The target is a CdiI immunity protein domain-containing protein from Pseudomonas.

Target sequence: MSDVWRLLSSTSFFEKLCASESDWDSVLDGREDEGFDQLWTSHHAALLATPLTPEMTEGITRLREHAFKEVFSISRNADLAGYVSDDVGLIAHHMAVEAPASWVNGLLESYVRGEFPHEPFIR

Starting minibinder: GRRELRKVKAAMLVDIYSGEFSPGKFEAAEAELRRRARRAVERGKLTEAEAREVVENLLETYRRAVELEAKRAAQ

The two are predicted to dock like this:
Amino acid sequence: MSDVWRLLSSTSFFEKLCASESDWDSVLDGREDEGFDQLWTSHHAALLATPLTPEMTEGITRLREHAFKEVFSISRNADLAGYVSDDVGLIAHHMAVEAPASWVNGLLESYVRGEFPHEPFIR
Amino acid sequence: GRRELRKVKAAMLVDIYSGEFSPGKFEAAEAELRRRARRAVERGKLTEAEAREVVENLLETYRRAVELEAKRAAQ
């Protein structure tokens, strides 16, 4: 929990992430792929069955704001900032409720490598 | 589709995080989001159920951002 939280709070992480691609419109269009989109939305829906405490909700909201601001400041791409912020929210929720290992862990591993996830297969 | 509505949410969040928020801006942003969602349904890009879900989720994100900013201002 705390190591992941520190990673997702760091500025250098977001600089590396934003530098990882040169054509963000093409990459973000890939997030509309039915396979990726269905995995994301189904895991989000499953996590909603386990609600967050007020403290967890506030912490995740702050983390999402931080991610949005960092990505927007670095890339000037509000669309990308929105996607990264939403991914951070999903990952943080997953970890806060100590969910069993799943596709969401693969999403986190992509970010740990400094890569924006846009393929349904996570290595 | 969904990406166009996400772009509206992203623009709204830029305004909130820059400190240019007011209650009137929230009402205008909600109306704009609902208008675009209605247009997406009329154009066959989303079903009514999909549009409702998207709008509700985006407004919840926006509401939480507003609450956090309000707490920060009270310091």

All structures and binding effects here are computed predictions, not laboratory measurements.

## Mutant 1

The predicted change in binding for R3Y, K7R and A10I, all in helix 1, is a large decrease. In the starting binder, Arg3 forms salt bridges with the target's Asp25, Asp29 and Asp79, while Lys7 and Ala10 rest against target Asp79 and Ala78, respectively. The mutant cannot be placed reliably. Removing a positive charge from this acidic patch is a plausible cause, though the other swaps may contribute.

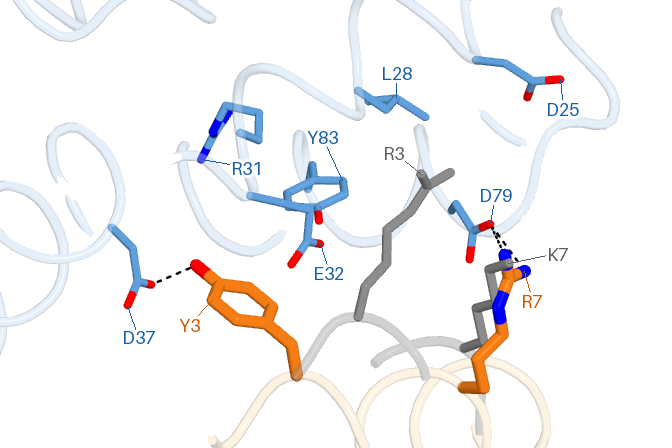
R3Y and K7R near target Asp25, Glu32 and Asp79, with old side chains gray, new ones orange and target residues blue. In every panel, a dashed line is a polar contact in that particular model; the description keeps to bonds found in a majority of the models.

## Mutant 2

The R3Y, V14Y and T61W variant, set against the starting design, is predicted to be a far weaker binder, and its position on the target is uncertain. Besides losing Arg3 again, it enlarges binder Val14, which lay against target Phe68 and Phe72, and binder Thr61 in helix 3, which grazed target Arg64. Lost charge and added bulk are both suspects.

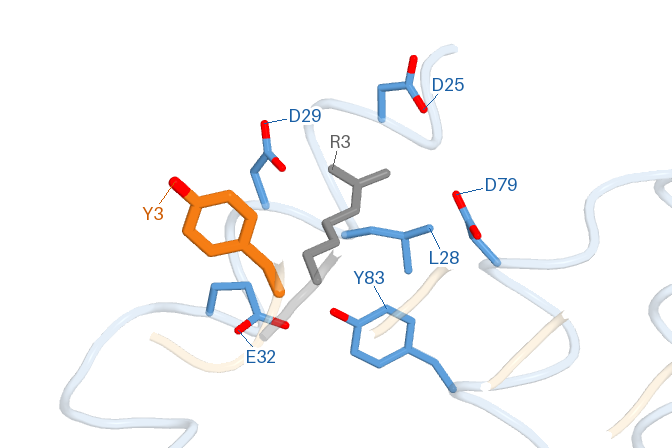
R3Y among target Asp25, Asp29 and Asp79.

## Mutant 3

With K7Y, R64Q and R72H, the binder is expected to bind much less tightly. Its Lys7 lay against target Asp79, and in helix 3 its Arg64 met target Thr57 while its Arg72 paired with target Glu65. Every swap removes positive charge, but without a trustworthy model of the complex the blame cannot be assigned. The starting design remains the current lead.

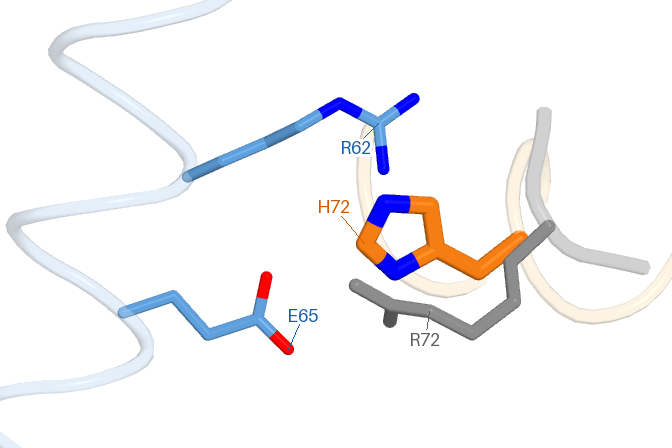
R72H beside target Arg62 and Glu65.

## Mutant 4

What S18F and T61D produce is tighter predicted binding, and both are carried forward. In helix 1, binder Ser18 had no lasting contact, whereas Phe18 lies against target Lys69 and Phe72, extending the nonpolar contact surface. Binder Asp61 turns a glancing contact with target Arg64 into packing and a salt bridge, despite sitting near target Asp86. Either swap could account for the gain.

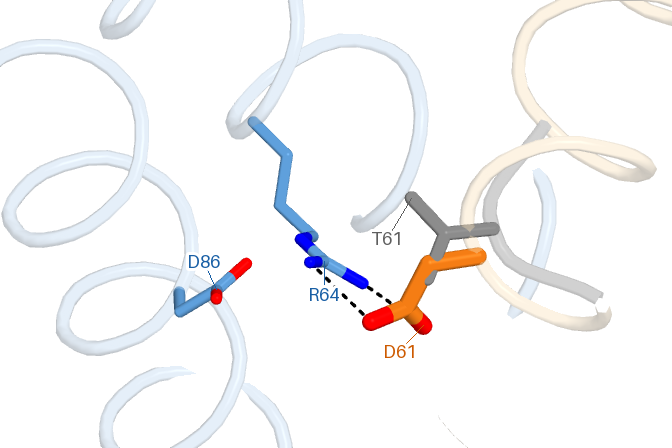
T61D with target Arg64 and Asp86.

## Mutant 5

For G1K and Y17M, the computed effect on binding is a steep drop, with no dependable bound arrangement. Binder Gly1, at the chain's tip, only brushed target Glu32, but Tyr17 in helix 1 lay across target Glu65, Phe68 and Lys69. A flexible methionine may be a poor substitute for that broad ring, although the swaps are not separated.

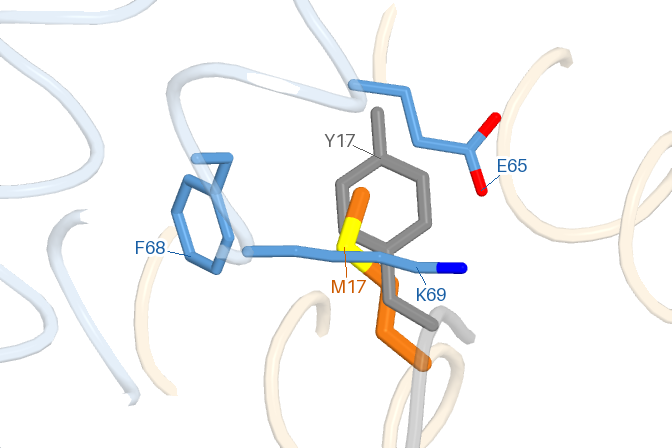
Y17M against target Glu65, Phe68 and Lys69.

## Mutant 6

Set against the current lead, the V54A, N57D and R72E variant is a stronger binder in the prediction and takes its place. All the swaps are in helix 3. Binder Arg72 paired with target Glu65 but sat near the positive target Lys69. Glu72 pairs with target Arg62 instead, while sitting near the negative Glu65. That trade may be favorable, but it cannot be credited alone, even though binder position 54 stays off the target and Asp57 only skims target His44 and Leu48.

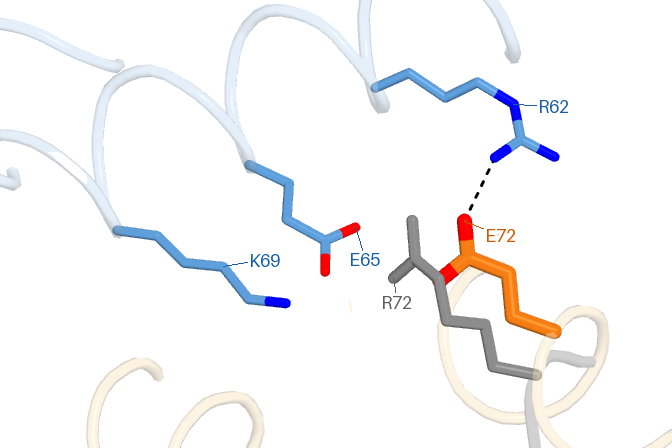
R72E among target Arg62, Glu65 and Lys69.

## Mutant 7

With D15E in helix 1 and A49E in helix 3, the binder is expected to bind about as tightly as before, and neither swap is kept. Neither position engages the target before or after, which fits the result despite small contact gains elsewhere.

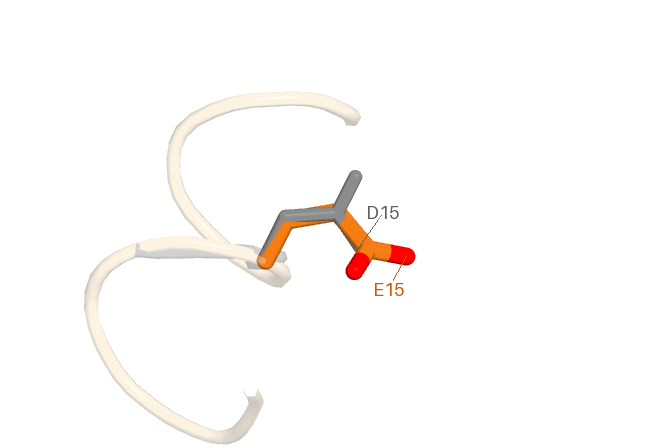
D15E, with no target residue near enough to draw.

## Mutant 8

What R2K and D61Y produce is much weaker modelled binding. In helix 1, binder Arg2 made a salt bridge with target Asp37, a backbone hydrogen bond to target Glu32 and a contact with target Thr41. Lysine keeps only the salt bridge. Binder Tyr61 gives up the charge pairing with target Arg64, leaning on it instead and hydrogen bonding to target Ser85. Binder Arg3 also loses packing against target Asp25, so the start of helix 1 may be loosening.

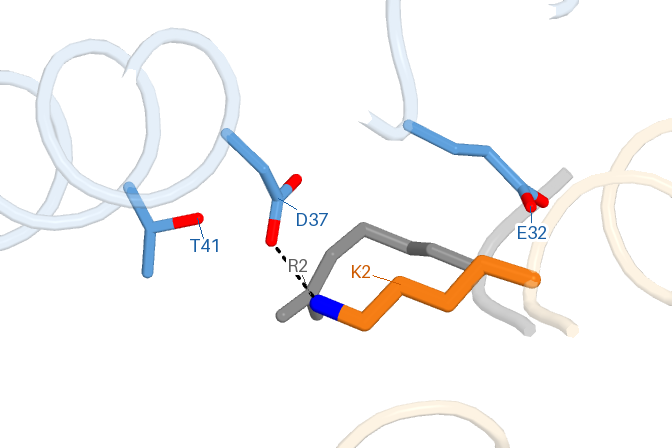
R2K near target Glu32, Asp37 and Thr41.

## Mutant 9

The predicted change for Y62L and V66I is an increase in binding, so both join the current lead. Neither helix 3 position holds a contact with the target, before or after, although binder Phe18 now also reaches target Phe68. The helices may settle together differently, but the contacts do not really explain the gain.

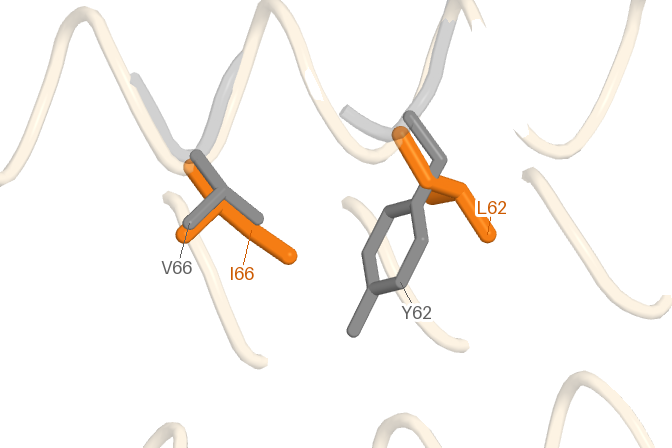
Y62L and V66I, with no target residue within drawing range.

## Mutant 10

The A10L, L68V and E69R variant is predicted to be a weaker binder than the current lead. Binder Arg69 replaces a repulsion from target Glu65 with a salt bridge, but lands near the target's positive Arg62 and Lys69. The shorter binder Val68 no longer reaches target Glu58. Binder Leu10 contacts target Asp79 in place of Ala78, while the binder's Arg3 and Lys7 lose contacts. Together these costs appear to outweigh the new pairing.

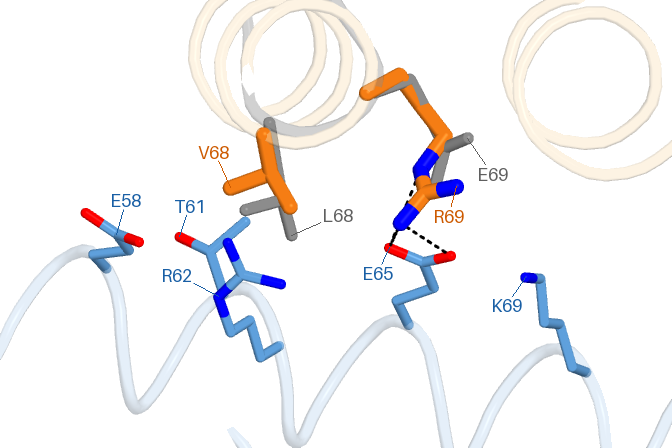
L68V and E69R with target Glu58, Thr61, Arg62, Glu65 and Lys69.

## Mutant 11

With R3W, Y17V and D61Q, the binder is expected to bind far less tightly. Its Trp3 still touches the acidic patch but cannot form arginine's salt bridges, its Val17 falls short of target Phe68, and its Gln61 offers target Arg64 a hydrogen bond in place of a salt bridge. The losses at binder positions 3 and 17 echo earlier mutants, though neither is isolated.

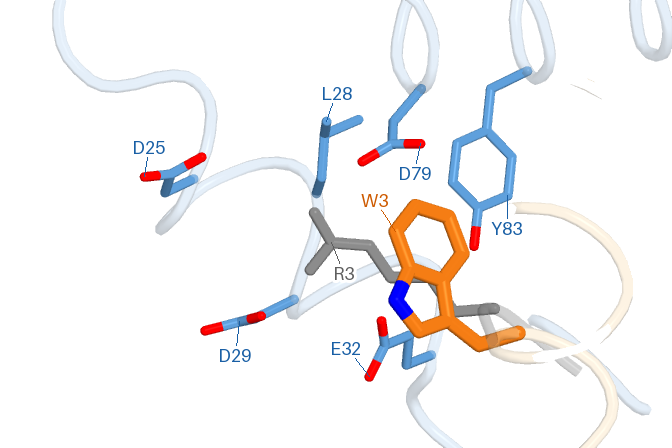
R3W among target Asp25, Asp29, Glu32, Asp79 and Tyr83.

## Mutant 12

What K9G, D15V and R64Q produce is weaker predicted binding. In helix 1, Gly9 loses the salt bridge that Lys9 made with target Asp86, and glycine also tends to destabilize helices. Binder Gln64 only grazes target Thr57, where arginine packed, and binder position 15 stays out of contact. K9G is a reasonable suspect, even though it removes a repulsion from target Arg64.

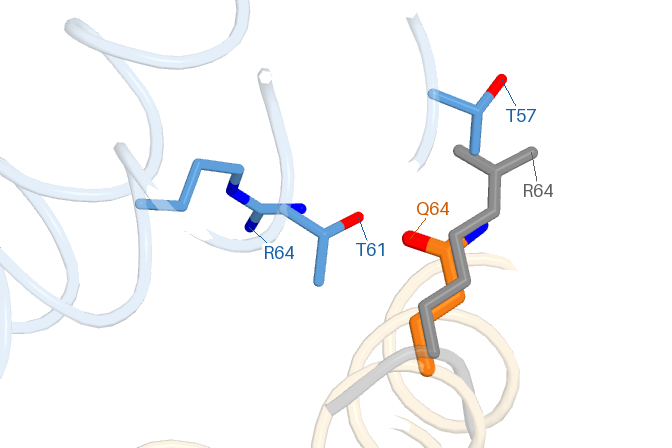
The binder's R64Q beside target Thr57, Thr61 and Arg64.

## Mutant 13

For K7H and E72Y, the computed change in binding is essentially none, and the current lead stays. Binder His7 gains a hydrogen bond to target Asp79, while binder Arg3 loses its salt bridge to that residue. Binder Tyr72 replaces the salt bridge to target Arg62 with packing there and hydrogen bonds to target Glu58 and Arg62. The gains and losses seem to cancel.

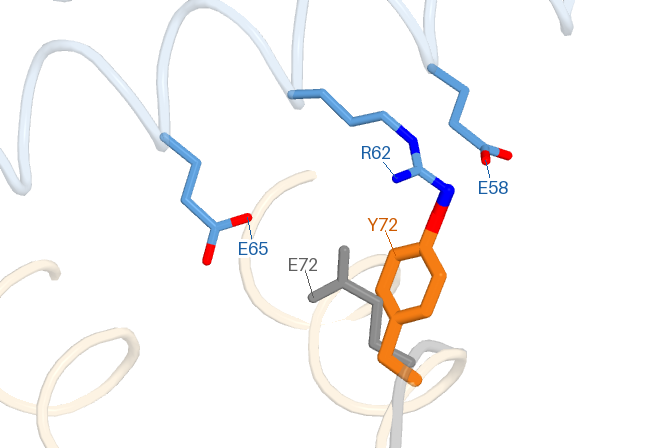
E72Y with target Glu58, Arg62 and Glu65.

## Mutant 14

Compared with the current lead, the F18D and D57N variant is modelled as a roughly equivalent binder and is not kept. Binder Asp18 gives up the ring's contacts with target Phe68, Lys69 and Phe72, while binder Asn57 settles against target His44. Either that compensates, or Phe18 matters less than its contacts suggest.

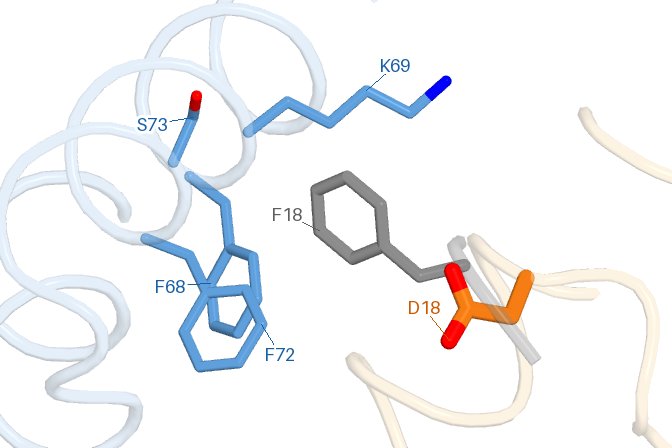
F18D near target Phe68, Lys69 and Phe72.

## Mutant 15

With D61T and R64Q, the binder is expected to bind about as tightly, leaving the current lead in place. Its Thr61 loses the salt bridge to target Arg64, and its Gln64 hardly reaches target Thr57. Neither contact looks essential, which shifts suspicion toward the other swaps in mutants 3 and 12.

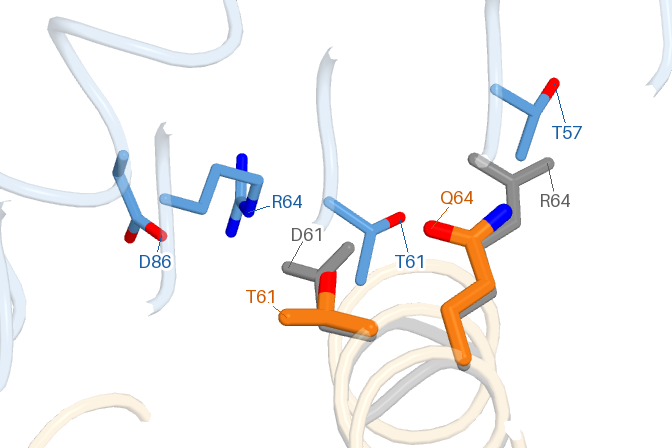
The binder's D61T and R64Q with target Thr57, Thr61, Arg64 and Asp86.

## Mutant 16

What D61K and R64Y produce is practically unaltered predicted binding, so neither is adopted. Binder Lys61 lies against target Arg64 despite their matching charges, and binder Tyr64 covers target Thr57 and Thr61. Extra packing may offset the repulsion. This tolerance at binder position 61 also points toward R2K in mutant 8, although tyrosine's bulk could have mattered there.

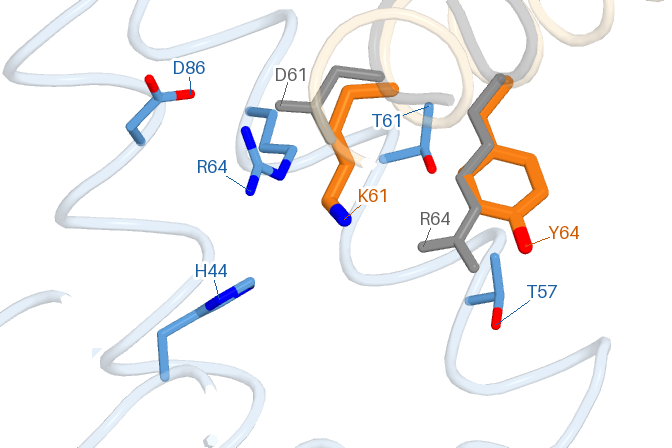
The binder's D61K and R64Y near target Thr57, Thr61 and Arg64.

## Mutant 17

The predicted change in binding for A10Y and D57G is negligible, and the current lead stands. Binder Tyr10 reaches beyond target Ala78 to Asp79, Gly82, Tyr83 and Asp86, hydrogen bonding to the last. However, binder Arg6 switches its salt bridge from target Asp86 to Asp37, binder Arg3 loses some packing, and binder Gly57 leaves the interface. The ring seems to win its contacts at its neighbors' expense.

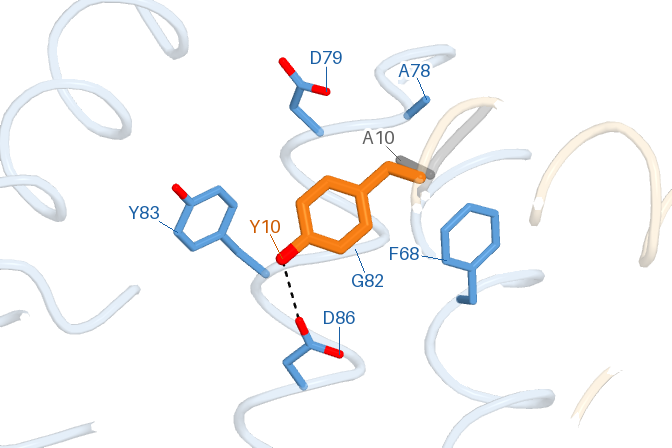
A10Y among target Ala78, Asp79, Gly82, Tyr83 and Asp86.

## What this target wants

The best design is mutant 9, which carries S18F, V54A, N57D, T61D, Y62L, V66I and R72E and is predicted to bind far better than the start.

Final sequence: GRRELRKVKAAMLVDIYFGEFSPGKFEAAEAELRRRARRAVERGKLTEAEAREAVEDLLEDLRRAIELEAKEAAQ

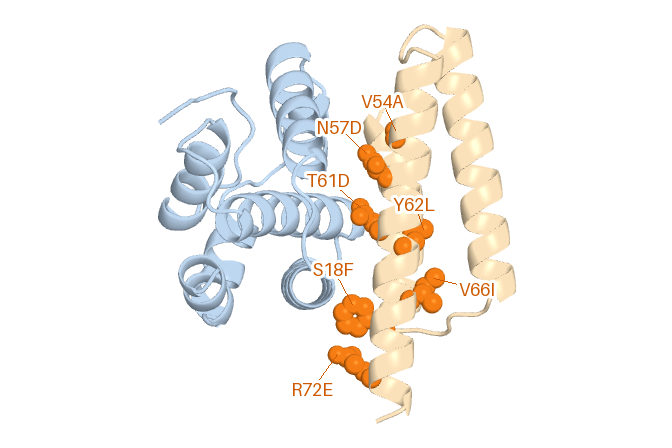
The final complex, with the target pale blue, the binder pale orange and side chains that differ from the start as orange spheres.

The predictions favor a helix 1 that begins with positive side chains. The binder's Arg2 pairs with target Asp37, its Arg3 with target Asp25, Asp29 and Asp79, and its Arg6 and Lys9 with target Asp86. Farther along, they favor a hydrophobic face, with the binder's Leu13, Val14 and aromatic Tyr17 covering the patch around target Phe68 and Phe72. Binder Phe18 extends that face but appears replaceable.

Helix 3 looks more forgiving. Its Leu68 lies against target Glu58, Thr61 and Arg62, and its Asp61, Lys71 and Glu72 pair with target Arg64, Glu58 and Arg62, respectively. Binder positions 61, 64 and 72 accept quite different side chains in some combinations, and the aliphatic pair Leu62 and Ile66 helps without contacting the target.

The predictions disfavor designs that put an aromatic at binder position 3, shrink Tyr17, or replace Arg2 or Lys9, though each of these swaps is seen only alongside others. Larger side chains at binder position 10 bring no gain in any combination tried, so weigh a new contact against what it might cost the neighboring charged residues.